The target is the molybdopterin synthase sulfur carrier subunit.

Target sequence: MHIKIKYFGQIAEITQLEEETLEFSKSLISELLEVLYSKYNSLKNIDFKIAQNQELVSIETELTGNEIALLPPFSGG

Starting minibinder: DPVTELEIVELAVKVAVKFLKANRDRFGNLEKLFELFVKLVYRGANELFAAAGEDRKLSKKERKRLRKLLRRIFDWFVDFLRQ

Modelled complex:
């Protein structure tokens, strides 16, 4: 499936993107994060909240929509 | 325990959900809605500090940085709710 990921604040500075679409076949947000950490190693060092279709979710949540947002602390950038 | 910035970000998302759903018939005046949204989040953050026993409010610098993030969150939710 195709997952659109929106990068906010300092996360967008790390990725150099405001959003990105990835082809992804697994079912858990935690598994998607492993792919993102492999691609953007610095992301491991940032705490953030995750929203799926404008609803706050945990990393244990299944992917049910096509859109994920990574929401960081605001002081860092 | 002190209020974290991520708790304030979580608050901002919850405010956006409630506020924008309640005001979707007023999307003809988005800049006014944004200013109201920002004020609600600032007030909510100060209430979180008080509830946690902290004697402080968001500083001018914190409000400026939070406002930048709130613009992105607001625009994201408006795009989601717009037909």

All structures and binding effects here are computed rather than measured.

## Variant 1: E5→I

Swapped into the starting sequence, E5→I is predicted to impair binding severely. In helix 1 of the binder, E5 rests against target P73, F74 and S75, hydrogen bonding to the backbone of the last two and to the S75 side chain. Isoleucine cannot make those bonds, which may be why the variant has no reliable pose.

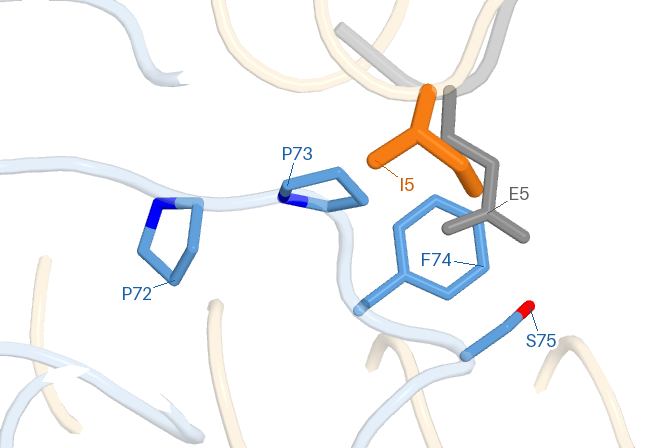
E5→I overlaid on the parent's pose near target P72, P73, F74 and S75, with the old side chain gray, the new one orange and target residues blue. Each close-up shows one of several predicted models, with close polar atoms joined by dashes; the discussion ignores those that don't recur across predictions.

## Variant 2: L66→W

With L66→W, modelled binding appears greatly diminished. Binder L66, in helix 3, lies against target F74. Tryptophan may be too bulky for that spot, though the complex is too uncertain to show where it goes.

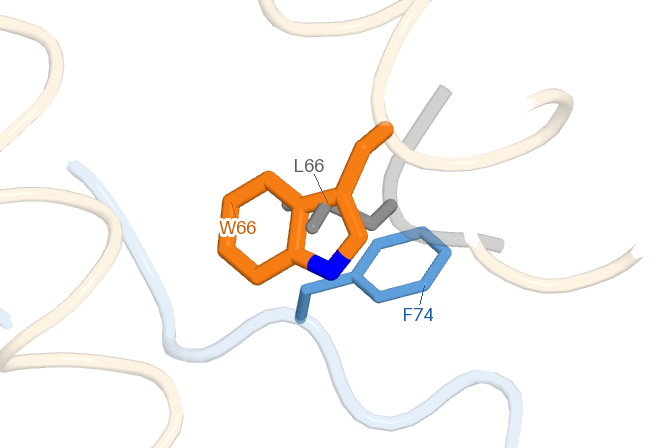
L66→W beside target F74.

## Variant 3: F80→A

Set against the parent sequence, F80→A outperforms it in predicted binding and is carried forward. This helix 3 position touches target Q54 with either side chain. A large aromatic ring may be a poor neighbor for that polar amide, while a methyl group is enough to keep the contact.

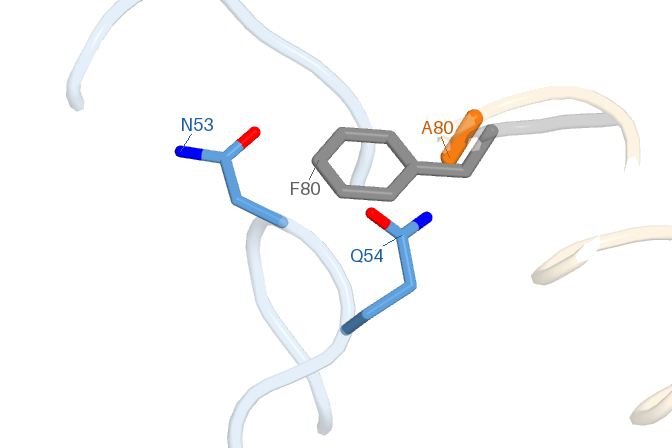
F80→A near target N53 and Q54.

## Variant 4: V13→P/L66→E

Given V13→P/L66→E, the variant is expected to fall far short of the parent sequence. Binder V13 normally meets target L56, and binder L66 meets target F74, but the variant cannot be placed with confidence. Proline could distort helix 1, and glutamate puts a charge where a nonpolar contact was. Either or both could be responsible.

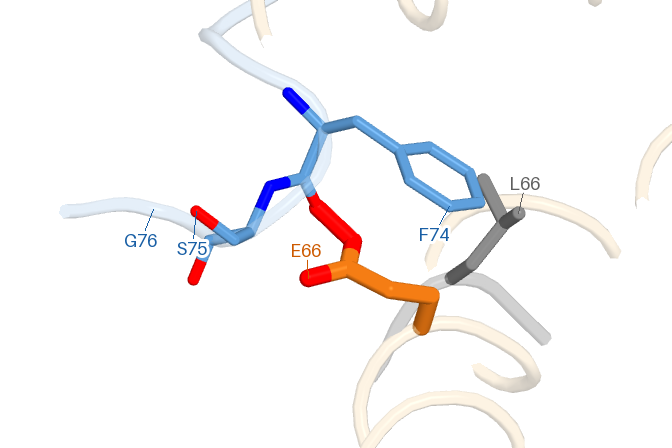
L66→E near target F74, S75 and G76.

## Variant 5: E10→L

Introduced into the parent sequence, E10→L weakens predicted binding. Binder E10, in helix 1, touches target L56; leucine keeps that contact and also reaches target K49. The likely cost is the loss of a negative charge near that lysine, which extra packing does not repay.

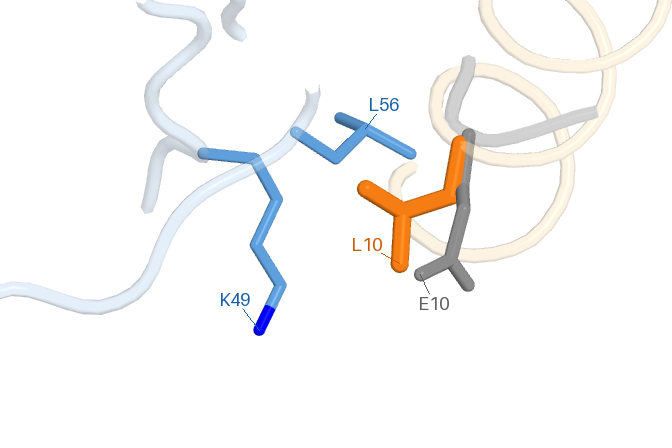
E10→L with target K49 and L56.

## Variant 6: L6→V/W76→V

In the presence of L6→V/W76→V, computed binding drops sharply. Binder L6 nestles among target D47, F48, K49, P72 and P73. Binder W76 covers target K6, F8, A51, Q54 and A69 and hydrogen bonds to target E67. The variant has no dependable pose, plausibly because valine is too short for these broad contacts, but the two edits cannot be judged separately.

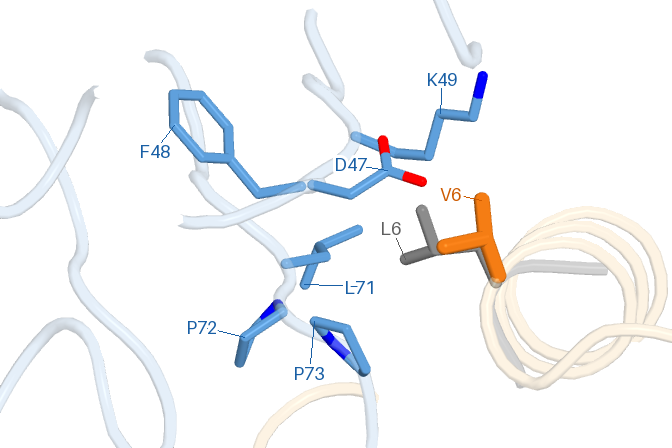
L6→V among target D47, F48, K49, L71, P72 and P73.

## Variant 7: L66→W

Compared with a parent sequence that now carries A80, L66→W is predicted to underperform by a wide margin. This time there is a pose to inspect. The tryptophan touches target F74, as binder V9 and L69 now do, but binder R65 loses both its contact with that ring and its hydrogen bond to the target S75 backbone. The extra bulk seems to disturb how the neighbors hold this loop.

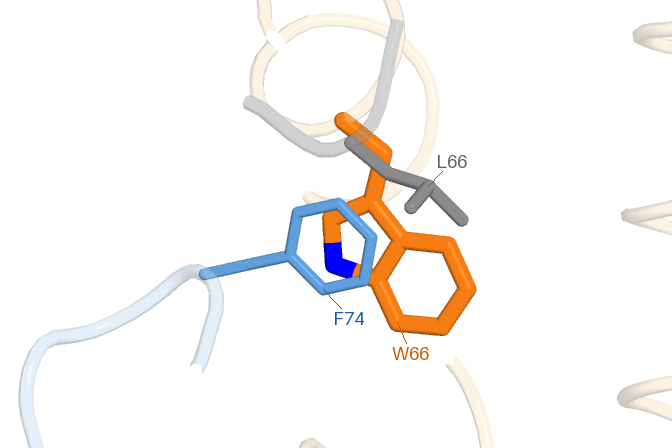
L66→W in the A80 background, beside target F74.

## Variant 8: R65→K

Given R65→K, the variant should bind about as well as the parent sequence in the predictions, and R65 stays. At this helix 3 position, lysine preserves the contacts with target F74 and S75, including the backbone hydrogen bond, while binder L69 gains a contact with target F74. Either long, positively charged donor apparently serves.

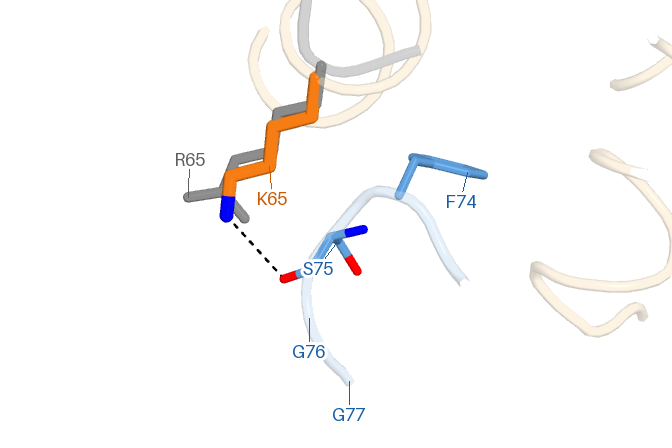
R65→K near target F74, S75, G76 and G77.

## Variant 9: V9→A

Placed in the parent sequence, V9→A badly impairs modelled binding. Binder V9, in helix 1, only grazes target L71, P72 and F74, and alanine brushes just P72. Elsewhere, binder R72 gains a hydrogen bond to the target E18 backbone. These contacts do not explain so large a loss; perhaps valine fills space that keeps the helices seated.

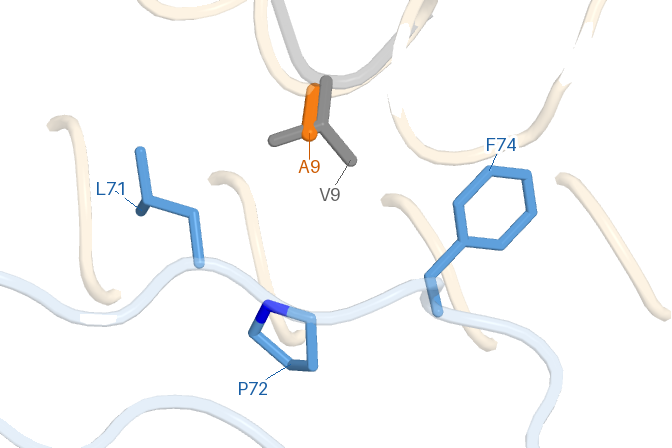
V9→A near target L71, P72 and F74.

## Variant 10: E7→D/R72→E

With E7→D/R72→E, predicted binding appears enhanced, and both edits are carried forward. Binder position 7, in helix 1, has no lasting target contact before or after. Position 72, in helix 3, stays against target F8 but trades a hydrogen bond to the target Y7 backbone for one to the G9 backbone. Binder L69 also picks up target F74.

Arginine donates hydrogen bonds to backbone carbonyls, whereas glutamate accepts them from backbone NH groups, which may suit the start of this target loop better. That makes R72→E the more obvious candidate, but neither edit is tested alone.

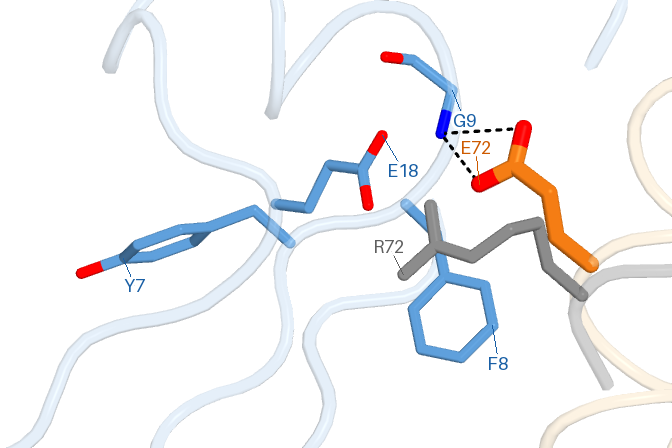
R72→E near target Y7, F8, G9 and E18.

## Variant 11: F77→I

Ranked against the parent sequence, F77→I comes out ahead in computed binding and is kept. Both side chains touch target Q54 from helix 3. The difference shows up nearby, where binder V13 and W76 now reach target L71. Removing the ring may let the binder settle closer to that hydrophobic strand residue.

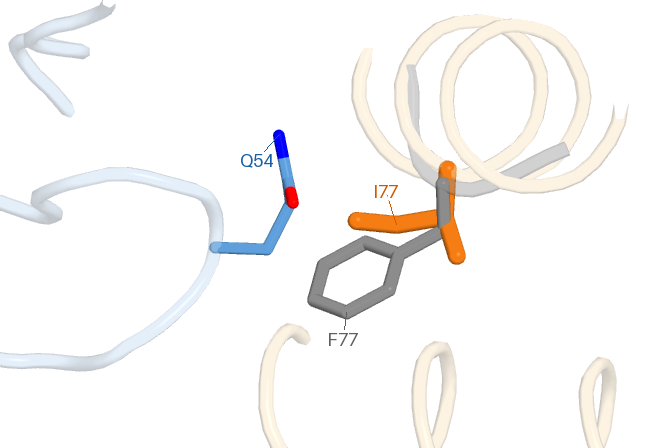
F77→I beside target Q54.

## Variant 12: L66→K

Given L66→K, the variant is expected to fall short of the parent sequence. Lysine still touches target F74, but the surrounding contacts shift. Binder E5 loses its side-chain bonds to the target F74 backbone and S75 side chain, and binder L6 loses target P72. A new backbone-to-backbone bond from binder E5 to target F74 does not appear to compensate, nor do contacts from binder L69 and L70 to target P72 and F74, respectively. Leucine's moderate size and lack of charge probably suit this loop better.

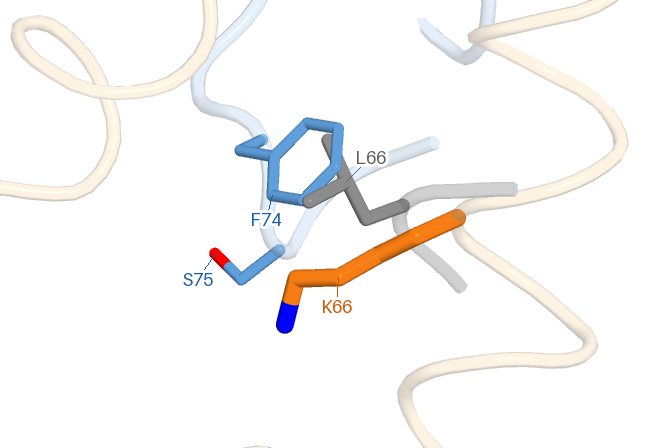
L66→K near target F74 and S75.

## Variant 13: K14→Y

Swapped into the parent sequence, K14→Y leaves predicted binding about the same and is not retained. Binder K14 touches target L56 from helix 1, while tyrosine finds no consistent partner. That contact seems dispensable, perhaps because binder E10 and V13 also cover the same leucine.

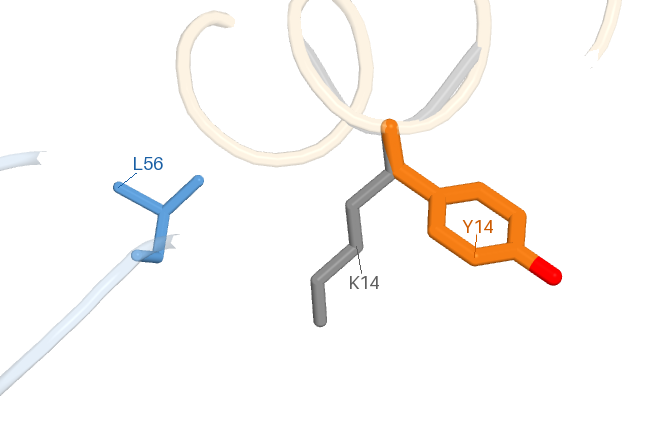
K14→Y near target L56.

## Variant 14: E5→F

In the presence of E5→F, modelled binding appears much weaker. The ring lies against target P73 and F74 but gives up S75 and all of the glutamate's hydrogen bonds. Binder K14 also loses target L56, and binder L69 loses target F74. Nonpolar surface seems a poor replacement for an acceptor facing the loop's backbone.

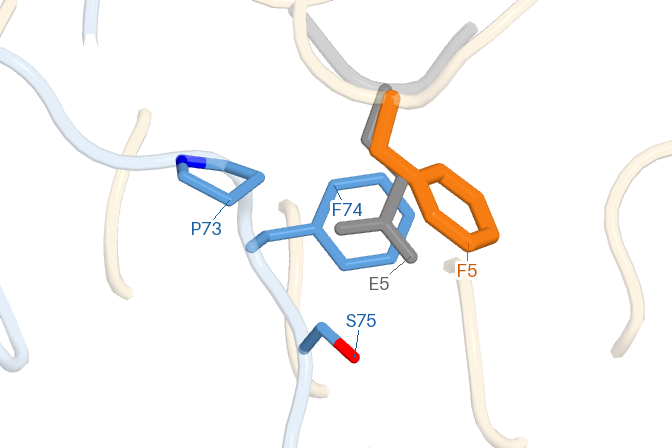
E5→F near target P73, F74 and S75.

## Variant 15: E62→W

Compared with the parent sequence, E62→W roughly matches it in predicted binding, so E62 stays. The glutamate, in helix 3, only skims target F74. Tryptophan makes fuller contact, and binder V9 closes on the same ring. With several binder residues already around it, more coverage may add little.

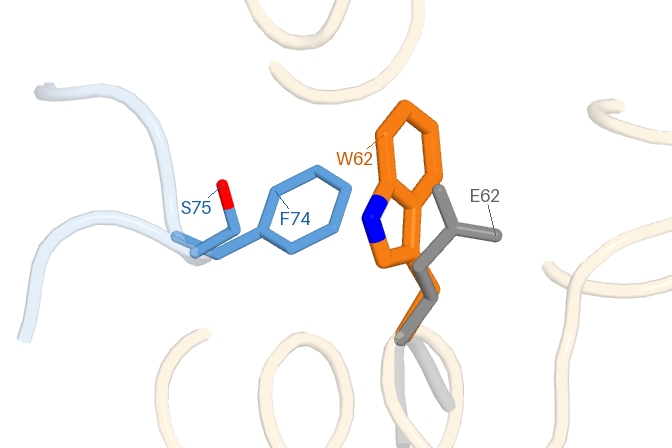
E62→W near target F74 and S75.

## Variant 16: E5→L

Given E5→L, the variant is expected to bind less well than the parent sequence. Leucine still touches target P73, F74 and S75, but without the hydrogen bonds, and binder R65 loses its own bond to the target S75 backbone. Binder V9 and E10 gain contacts with target F74 and K49, respectively. The penalty is milder than with isoleucine or phenylalanine, yet all three suggest that the polar bonds matter here.

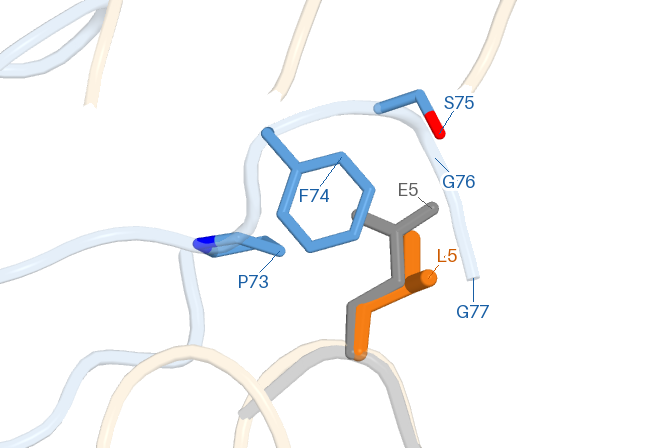
E5→L near target P73, F74, S75, G76 and G77.

## Variant 17: V17→K

Added to the parent sequence, V17→K makes little difference to computed binding and is not kept. Binder V17, in helix 1, hardly reaches target Q54. Lysine lies against it, hydrogen bonds to its backbone and forms a salt bridge with target E55. The cost of desolvating and ordering a flexible charged side chain may cancel those gains.

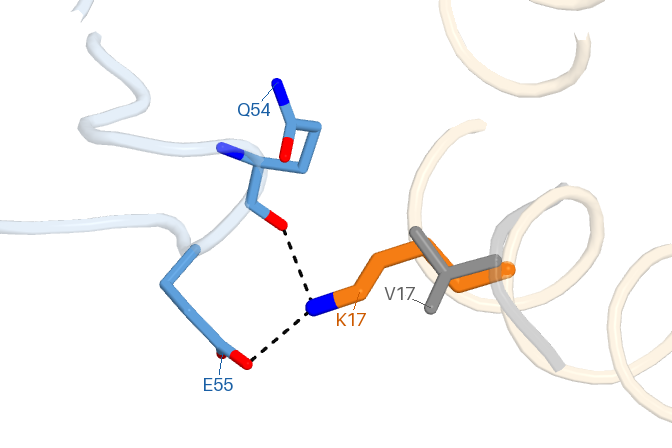
V17→K near target Q54 and E55.

## What the predictions favor

The best design overall carries E7→D/R72→E/F77→I/F80→A. It is predicted to bind far better than the start, with a confidently modelled interface.

Final sequence: DPVTELDIVELAVKVAVKFLKANRDRFGNLEKLFELFVKLVYRGANELFAAAGEDRKLSKKERKRLRKLLREIFDWIVDALRQ

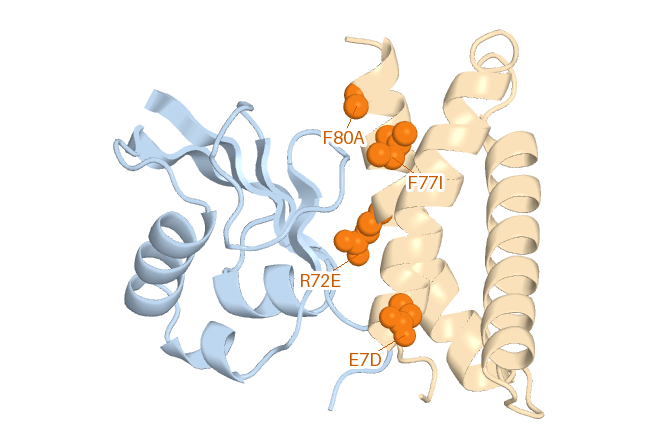
The final complex, with the target pale blue, the binder pale orange and side chains that differ from the start as orange spheres.

The predictions favor a binder that holds the target's P72 to S75 loop with both hydrogen bonds and well-fitted nonpolar side chains. On the binder, that means glutamate at 5, arginine or lysine at 65, leucine at 66 and valine at 9. Glutamate is also preferred to leucine at 10, where it forms a salt bridge with target K49 in the final model. Binder L6 and W76 make the broadest contacts, and V13 touches target L56 and L71; all three look worth keeping, though they are changed only in paired edits.

Facing target Q54, isoleucine at binder 77 and alanine at 80 are favored over phenylalanine. Glutamate at 72, bonded to the target G9 backbone, is favored together with aspartate at binder 7. The edits at binder 14, 17 and 62 change little, even when they add contacts. The predictions argue against hydrophobic replacements at 5, tryptophan or a charge at 66, and trimming 9 to alanine, while proline within helix 1 is a risk on general structural grounds.